Side-chain substitutions in a minibinder against a DinB-like domain-containing protein

The target was a DinB-like domain-containing protein.

Target sequence: MDGRRYSHAVDVDWNAELVDQLESHWHAQLRPRLNGLTDDEYFWQPVPGCWTLSRRGSEEFVLDYAHPLNGPAPVTTIAWRLAHLLDVFGPPATPHFEGSPGGQTAMTYPGTAAAALRQLDGGHDAWVRDLRSLGATGIIRAQGAISPPEYAEAPMAKLILHTHREVIHHGAEICLLRDLYLGKGGLSGL

Starting binder sequence: GEKLPEADYKLAKKILEDMLKEARKGGSERNKKTIRIAEWILKLLLAGNPKAISAVRMLLIRLY

Modelled complex:
């Protein structure tokens, strides 16, 4: 299929278009920019009062308990935003679109950058695999019981578009935070 | 299936209860929607549904 699939009554493979949206950004923009992410970067607080991960016990990290929900979202650490993306993709252990429970059973998140990236990659790979398996007909089906009642009659494609928007939006935030950290350290050394 | 650890159950429940308390202070359509979604998630949590934790996080995503 070449440019003619965009000009006539050739059916567009919208499942493939949704996969291409995510994968183009993931492979070209987001994931390479996270290579070698350090714990210092992961926990860097650009301003006082950032939302971050807090230790609970020796090995557990939880999100900072919510501030009042009024007003604009606060600045966060990379750790907080990566934890957010782990939830956006969901756990890798079970199918995403078939009413199966997610595999995540805890309110805890990775305490190192390396562990967070491993979980992000696993979540990404499982999401893409399940999205591809859903096919063109699966993306038009109602979301049903996997979603809150407010969205149960909406098509699966609406959930997928929401997921991809979250990854692109917050992925860009993570990349900017890392650029700011690296720029400040490099500039201070010059 | 899996049983939630007691600490995670308590944290998720507190987050949902705090959100309900805050949303009930207003009468906007957004507040009403937040109440309906948070109550639905609380039912999942009380039933031991493993999706409840992810659902708490998704509600926060909608707010931030």
């Amino acid at each position: 299929m070449d440019g003619r699939r965009y000009s006539h009554a050739v059916d567009v493979d919208w499942n493939a278009e949704l996969v291409d949206q995510l994968e183009s950004h993931w492979h070209a923009q987001l994931r390479p920019r996270l290579n070698g992410l350090t714990d210092d970067e992961y926990f860097w607080q650009p301003v006082p009062g950032c939302w971050t991960l807090s230790r609970r016990g020796s090995e557990e990290f939880v999100l900072d308990y919510a501030h009042p929900l009024n007003g604009p979202a606060p600045v966060t650490t990379i750790a907080w935003r990566l934890a957010h993306l782990l939830d956006v993709f969901g756990p890798p252990a079970t199918p995403h679109f078939e009413g199966s429970p997610g595999g995540q059973t805890a309110m805890t998140y990775p305490g190192t950058a390396a562990a967070a990236l491993r979980q992000l990659d696993g979540g990404h790979d499982a999401w893409v695999r399940d999205l591809r398996s859903l096919g063109a007909t699966g993306i038009i089906r109602a979301q049903g019981a996997i979603s809150p009642p407010e969205y149960a009659e909406a098509p699966m494609a609406k959930l997928i578009l929401h997921t991809h928007r979250e990854v692109i939006h917050h992925g860009a935030e993570i990349c900017l935070l890392r650029d700011l950290y690296l720029g400040k350290g490099g500039l201070s050394g010059l | 299936g899996e049983k939630l650890p007691e600490a995670d159950y308590k944290l998720a429940k507190k987050i949902l209860e705090d959100m309900l308390k805050e949303a009930r202070k207003g009468g906007s359509e957004r507040n009403k929607k937040t109440i309906r979604i948070a109550e639905w998630i609380l039912k999942l949590l009380l039933a031991g549904n493993p999706k409840a934790i992810s659902a708490v996080r998704m509600l926060l995503i909608r707010l931030y």

Every structure and every effect on binding described here was computed, and none was measured.

1. With isoleucine in place of Met58, in the binder's third helix, predicted affinity stayed about the same. The methionine had no stable partner on the target, and the isoleucine only grazed target Asp87. Elsewhere, binder Ser54 met target Gln104, while binder Arg62 left target Tyr151. Neither aliphatic side chain engaged much of the surface, and the starting design remained the running best.

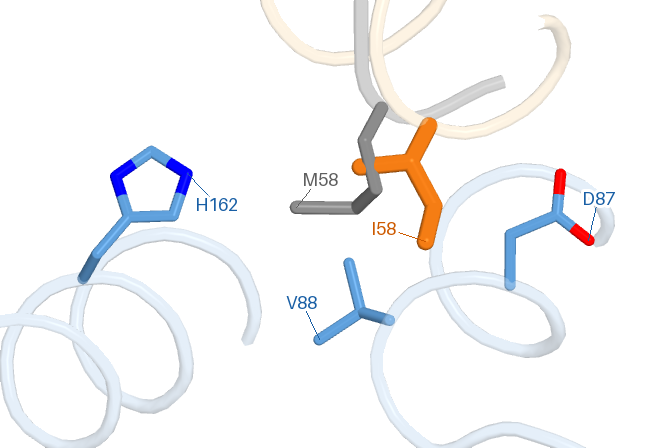
Isoleucine in place of Met58 near target Asp87, Val88 and His162, with the old side chain gray, the new one orange and target residues blue. Throughout, dashed lines are the polar contacts of just the one model drawn; the discussion ignores those that don't recur across predictions.

2. Isoleucine in place of Met19, in the first helix, raised predicted affinity and was carried forward. The methionine had rested against target Leu69, whereas the isoleucine only brushed Leu69 and Tyr65. Hydrogen bonds from binder Asp18 and Glu22 to target Tyr65 and Asn70, respectively, also disappeared. The contacts did not explain the gain.

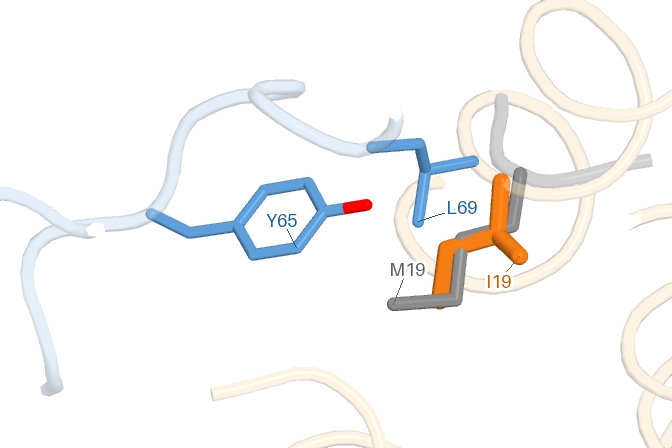
Isoleucine in place of Met19, with target Tyr65 and Leu69.

3. Alanine in place of Val56, in the third helix, made the design less likely to bind, by the model. Valine had leaned against target Met107, but alanine kept no lasting contact. Although other contacts came and went, the simplest inference was that a lone methyl group covered this hydrophobic spot poorly. Valine was retained.

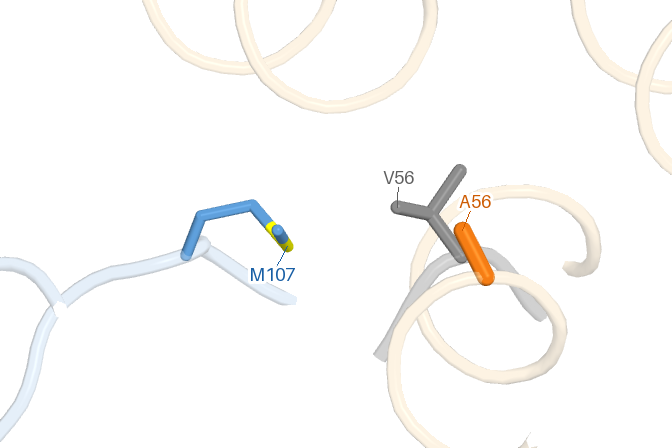
Alanine in place of Val56, with target Met107.

4. Leucine in place of Lys33, in the second helix, left predicted affinity essentially unchanged and was not adopted. Both side chains lay against target Glu150. The lysine had formed no salt bridge there, so its contribution probably came from its hydrocarbon stem, which leucine could imitate.

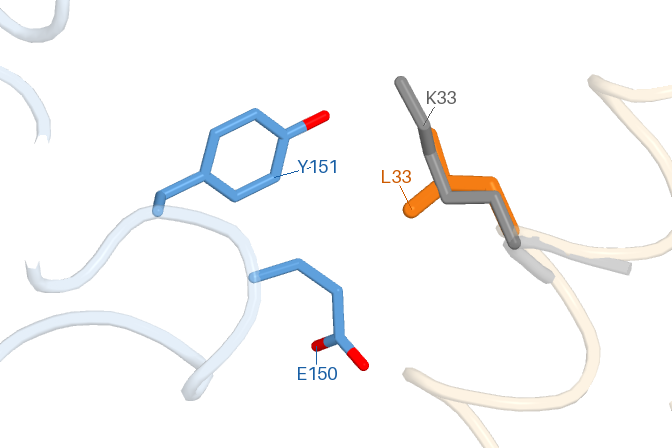
Leucine in place of Lys33, with target Glu150 and Tyr151.

5. With phenylalanine in place of Ala55, in the third helix, predicted affinity rose. Alanine had made no persistent contact, whereas the ring reached Ser147 and Pro148 in a target loop. Aromatic rings sit well against proline, and the added coverage apparently outweighed the loss of a hydrogen bond between binder Arg57 and target Tyr109. This variant became the running best.

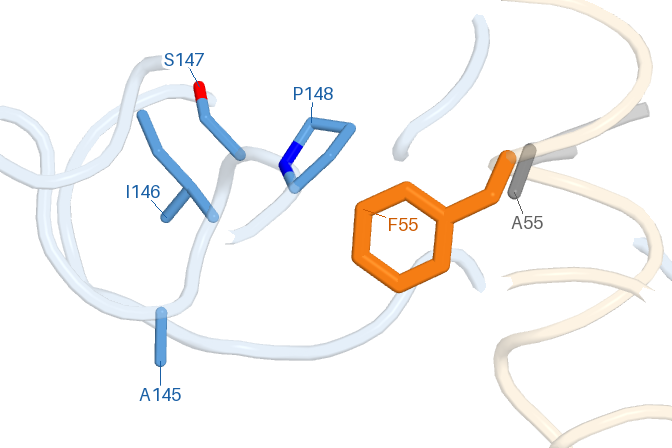
Phenylalanine in place of Ala55, with target Ala145, Ile146, Ser147 and Pro148.

6. Arginine in place of Lys14 and threonine in place of Ile15, both in the first helix, made little difference to predicted affinity. Position 14 had no regular partner with either side chain. Ile15 had touched target Tyr65, while the smaller, more polar threonine only skimmed target Met107, which binder Val56 now also contacted. The lost tyrosine contact seemed either minor or compensated, and neither substitution was kept.

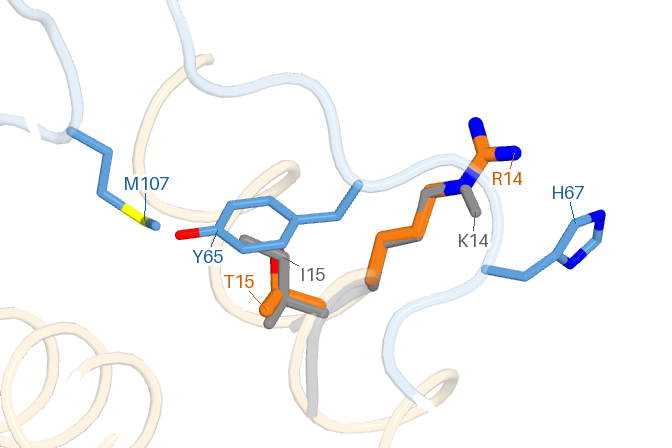
Threonine in place of Ile15 and arginine in place of Lys14, with target Tyr65, His67 and Met107.

7. Lysine in place of Arg57, together with phenylalanine in place of Met58, made the design more likely to bind, by the model. Lysine preserved the salt bridge to target Asp87 and the hydrogen bond to the backbone of target Ala106, while trading contacts with target Gln104 and Met107 for Thr105. Met58 had scarcely reached target Pro148, but phenylalanine settled against Ser147, Pro148 and Tyr151. The ring was a plausible source of the gain, reaching a surface that isoleucine had missed, although neither substitution was tested alone. Both joined the running best.

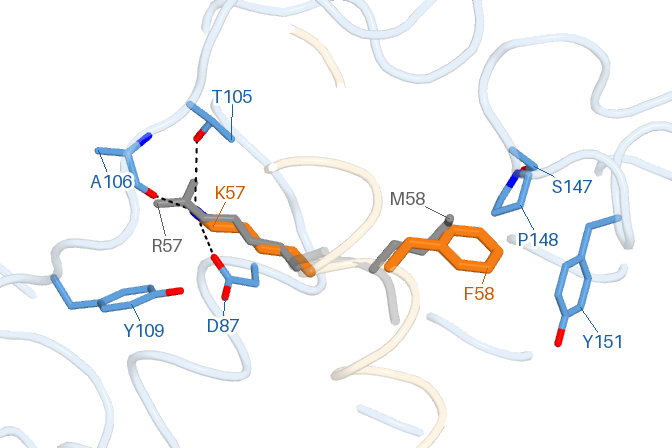
Lysine in place of Arg57 and phenylalanine in place of Met58, with target residues including Asp87, Ala106, Pro148 and Tyr151.

8. With valine in place of Ile61, late in the third helix, predicted affinity held level. The shorter side chain lost target His162 but still met Asp87, Val88 and Glu166. This site evidently tolerated a branched aliphatic residue one carbon smaller, though without benefit, and isoleucine stayed.

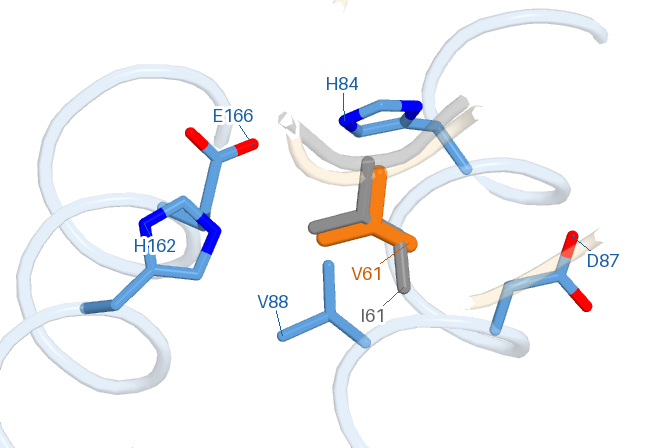
Valine in place of Ile61, with target His84, Asp87, Val88, His162 and Glu166.

9. Tyrosine in place of Glu22, in the first helix, left the design about as likely to bind, by the model. The ring kept contact with target Pro68 and exchanged Leu69 for Asn70. Binder Lys33 gained a hydrogen bond to target Tyr151 as binder Lys51 lost its own to target Ser100. The target loop beside position 22 seemed to have little preference between acid and aromatic, and the running best was unchanged.

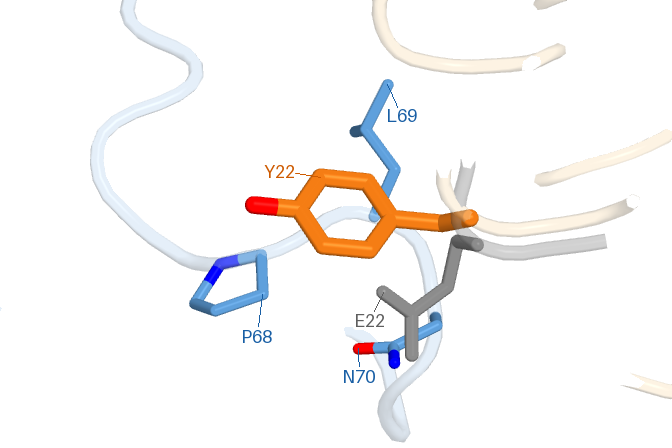
Tyrosine in place of Glu22, with target Pro68, Leu69 and Asn70.

10. This step combined isoleucine in place of Leu4, threonine in place of Ser54 and methionine in place of Leu60, and predicted affinity rose. In the third helix, Ser54 had made only glancing contacts, whereas threonine sat against target Pro101 and hydrogen-bonded to Gln104. Met60 kept leucine's contact with target Tyr65, added a hydrogen bond to it from its own backbone, and extended to target Met107. In the binder's opening loop, position 4 gave up target Gln104 for a faint touch on Thr105, which binder Pro5 now met. A closer fit along the third helix was a reasonable explanation, but credit could not be divided. All three were carried forward.

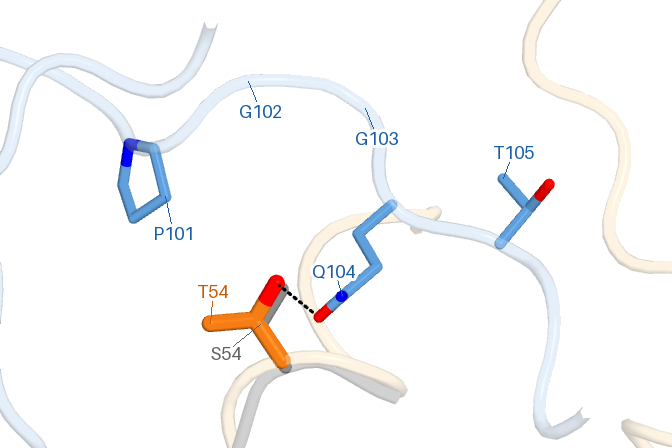
Threonine in place of Ser54, with the target segment from Pro101 to Thr105.

11. Leucine in place of Lys51, arginine in place of Lys57 and tyrosine in place of Phe58, all in the third helix, lowered predicted affinity. Leucine lay against target Pro101 and could not supply lysine's hydrogen bond to target Ser100. Arginine kept the bonds to target Asp87 and Ala106 but shifted from Gln104 and Met107 to Tyr109. Tyrosine, like phenylalanine, met target Pro148 and Tyr151. The lost hydrogen bond, the bulkier cation or the added hydroxyl could each have been responsible, and none of the substitutions was kept.

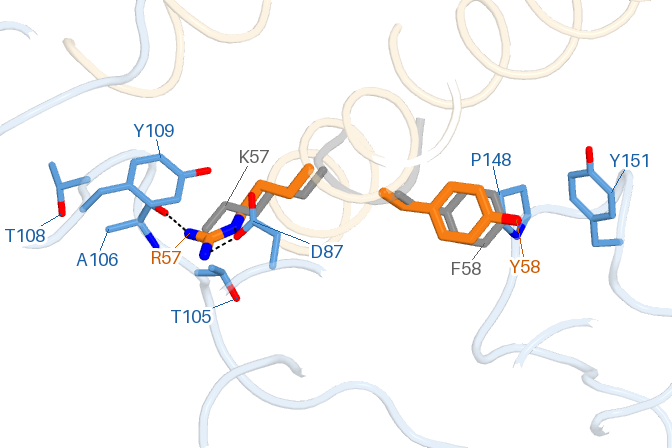
Arginine in place of Lys57 and tyrosine in place of Phe58, with target residues including Asp87, Tyr109, Pro148 and Tyr151.

12. With lysine in place of Arg36, serine in place of Phe55 and threonine in place of Lys57, predicted affinity fell sharply. Lys36, in the second helix, still touched target Glu150 but without arginine's salt bridge. Serine lost the ring's entire hold on target Ile146, Ser147 and Pro148. Threonine remained beside target Asp87 but, being short and neutral, made neither the salt bridge nor the hydrogen bond to the target's Ala106 backbone. Losing polar and nonpolar contacts together probably accounted for the size of the fall, and the variant was discarded.

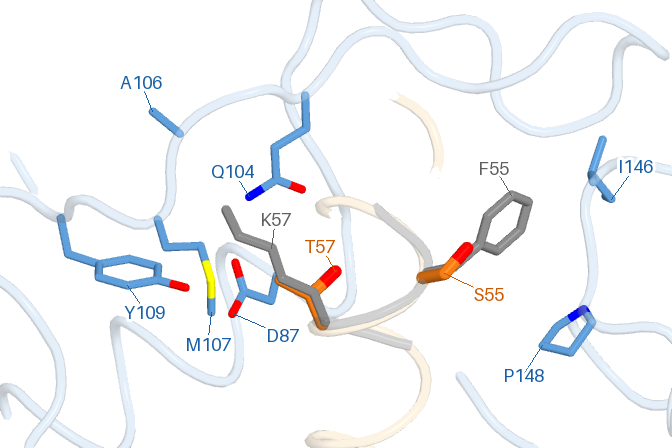
Threonine in place of Lys57 and serine in place of Phe55, with target residues including Asp87, Ala106, Ile146 and Pro148.

13. On its own, lysine in place of Arg36 had no appreciable effect on predicted affinity. Again the salt bridge to target Glu150 disappeared while the side chains stayed in contact. That bridge therefore seemed dispensable, which pointed to binder position 55, position 57 or both as the main cause of the preceding fall. The running best kept its arginine.

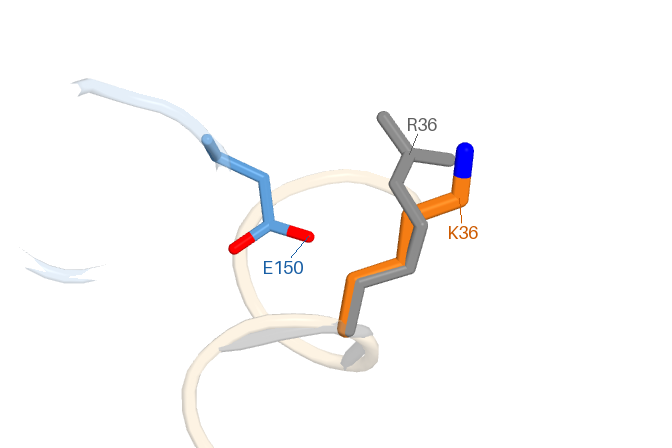
Lysine in place of Arg36, with target Glu150.

14. Leucine in place of Asp8, in the first helix, and serine in place of Ile53, in the third, left the design less likely to bind, by the model. Aspartate had formed a salt bridge with target Arg56 and a hydrogen bond to the backbone of target Met107. Leucine touched target Gln104 and Met107 but could make neither bond. Serine hydrogen-bonded to the backbone of target Thr105, yet covered less of that loop than isoleucine had. Either the missing carboxylate or the reduced coverage could have been the cause, and both substitutions were dropped.

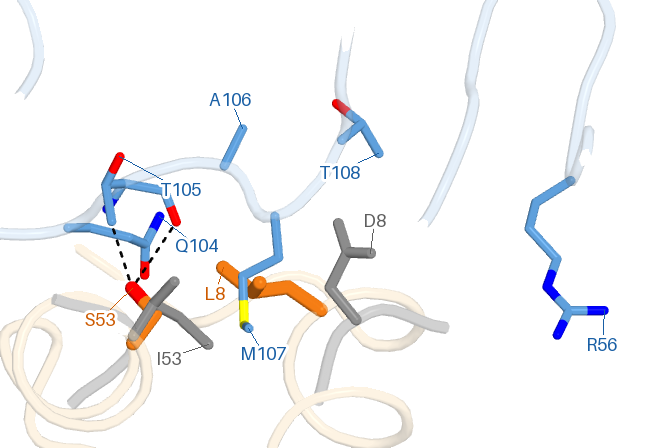
Leucine in place of Asp8 and serine in place of Ile53, with target Arg56 and the segment from Gln104 to Thr108.

15. When the binder carried arginine in place of Ile4, valine in place of Trp40 and phenylalanine in place of Ile61, predicted affinity fell. Position 4 made only light contacts before and after. In the second helix, tryptophan had spanned target Pro148 and Pro149, while valine reached only Pro149. Phe61 kept target His84 but exchanged Val88 and His162 for Leu63, Trp80 and Asp87. Less cover for the prolines and a poor fit for the larger side chain at position 61 were both plausible costs, which this step could not separate. The running best stood.

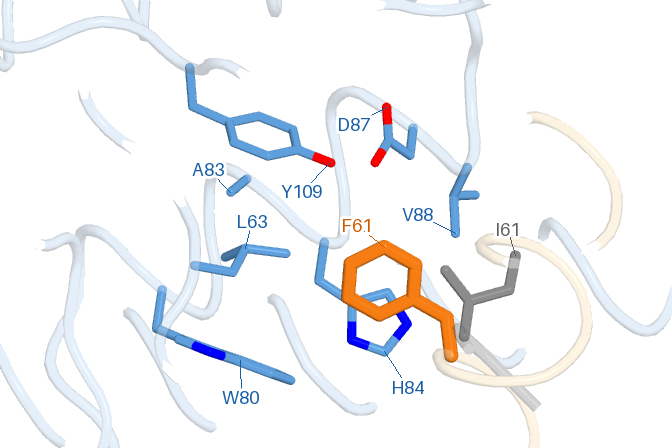
Phenylalanine in place of Ile61, with target residues including Leu63, Trp80, His84, Asp87 and Val88.

16. Tryptophan in place of Asp8 reduced predicted affinity and was not kept. The indole spread across target Arg56, Val62, Ala106, Met107 and Thr108, but aspartate's salt bridge and its hydrogen bond to the target backbone were gone. Nearby, binder Pro5 and Ala7 also lost their contacts. Taken with the leucine variant, this suggested that broader nonpolar contact could not replace a well-placed carboxylate.

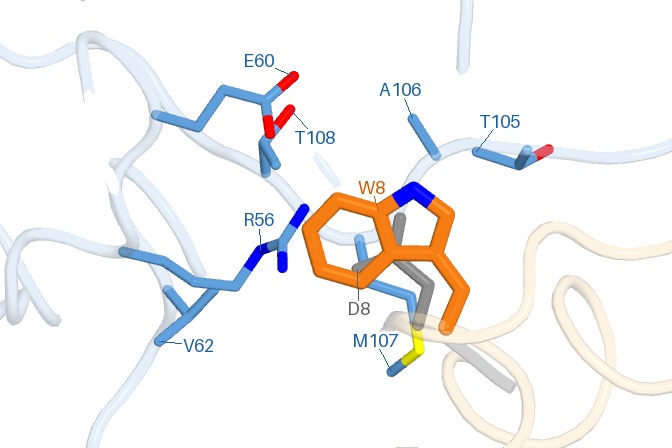
Tryptophan in place of Asp8, with target residues including Arg56, Val62, Ala106, Met107 and Thr108.

17. With tyrosine in place of Ala12, in the first helix, the model rated the design less likely to bind. Tyrosine pressed against target Met107, which alanine had hardly reached. However, binder Asp8, one helical turn away, lost its contact with target Ala106 and its hydrogen bond to the Met107 backbone, and binder Pro5 parted from target Thr105. The ring appeared to crowd its neighbors away from the target loop, and alanine was retained.

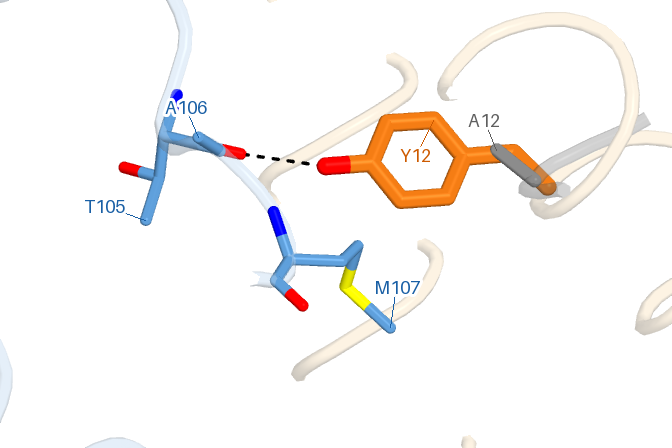
Tyrosine in place of Ala12, with target Thr105, Ala106 and Met107.

18. Isoleucine in place of Leu11, tyrosine in place of Ile19 and serine in place of Lys57 together lowered predicted affinity. In the first helix, Ile11 kept leucine's contacts with target Val62 and Met107 and added Arg56, while Tyr19 left target His67 and only grazed Leu69. Ser57, like the earlier threonine, touched target Asp87 without a salt bridge and lost the hydrogen bond to the target's Ala106 backbone. That recurring loss made position 57 a likely contributor, though the other substitutions could not be excluded. None was carried forward.

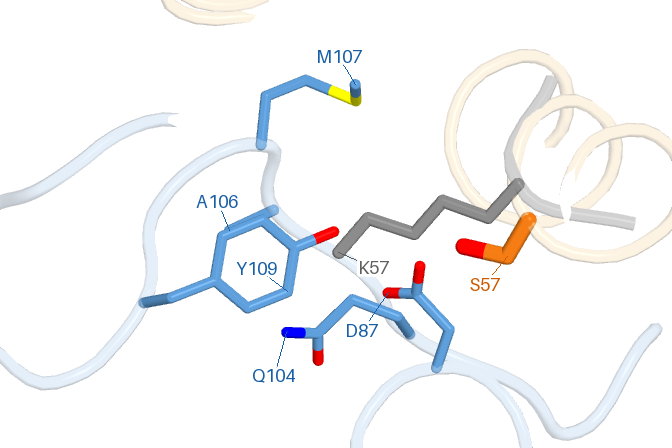
Serine in place of Lys57, with target Asp87, Gln104, Ala106, Met107 and Tyr109.

The best design overall was that of step 10, whose predicted affinity was far higher than that of the start. It differed from the starting binder by Ile4, Ile19, Thr54, Phe55, Lys57, Phe58 and Met60.

Final binder sequence: GEKIPEADYKLAKKILEDILKEARKGGSERNKKTIRIAEWILKLLLAGNPKAITFVKFLMIRLY

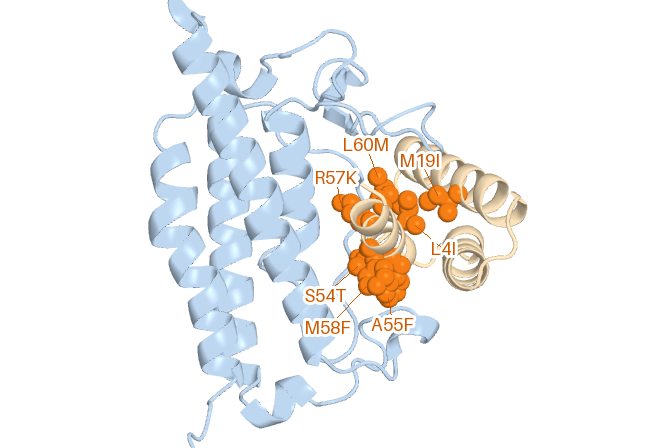
The final complex, with the target pale blue, the binder pale orange and the side chains that differ from the start as orange spheres.

The predictions favored a binder that paired with two of the target's charges. At binder position 8 they preferred aspartate, which engaged target Arg56 and the Met107 backbone. At position 57 they pointed to a long, positively charged side chain, lysine in the best design, reaching target Asp87 and the Ala106 backbone, although this position was never varied alone. The salt bridge from binder Arg36 to target Glu150 mattered little.

They also favored aromatic cover around target Pro148. The evidence was clearest for binder Phe55, while Phe58 and Trp40 were supported only by combined substitutions, as were Thr54 and Met60 against the other target loops. Isoleucine was preferred to methionine at binder position 19, and valine to alanine at 56. Position 61 accepted isoleucine or valine, and positions 14, 15, 22 and 33 tolerated the changes tried.

The choices to avoid, by the model, were a hydrophobic residue at binder position 8, a bulky ring at 12 and a shortened side chain at 56, and probably also small polar residues at 55 and 57. Added bulk was favored where it reached uncovered target surface, and disfavored where it disturbed the bonds made by binder Asp8.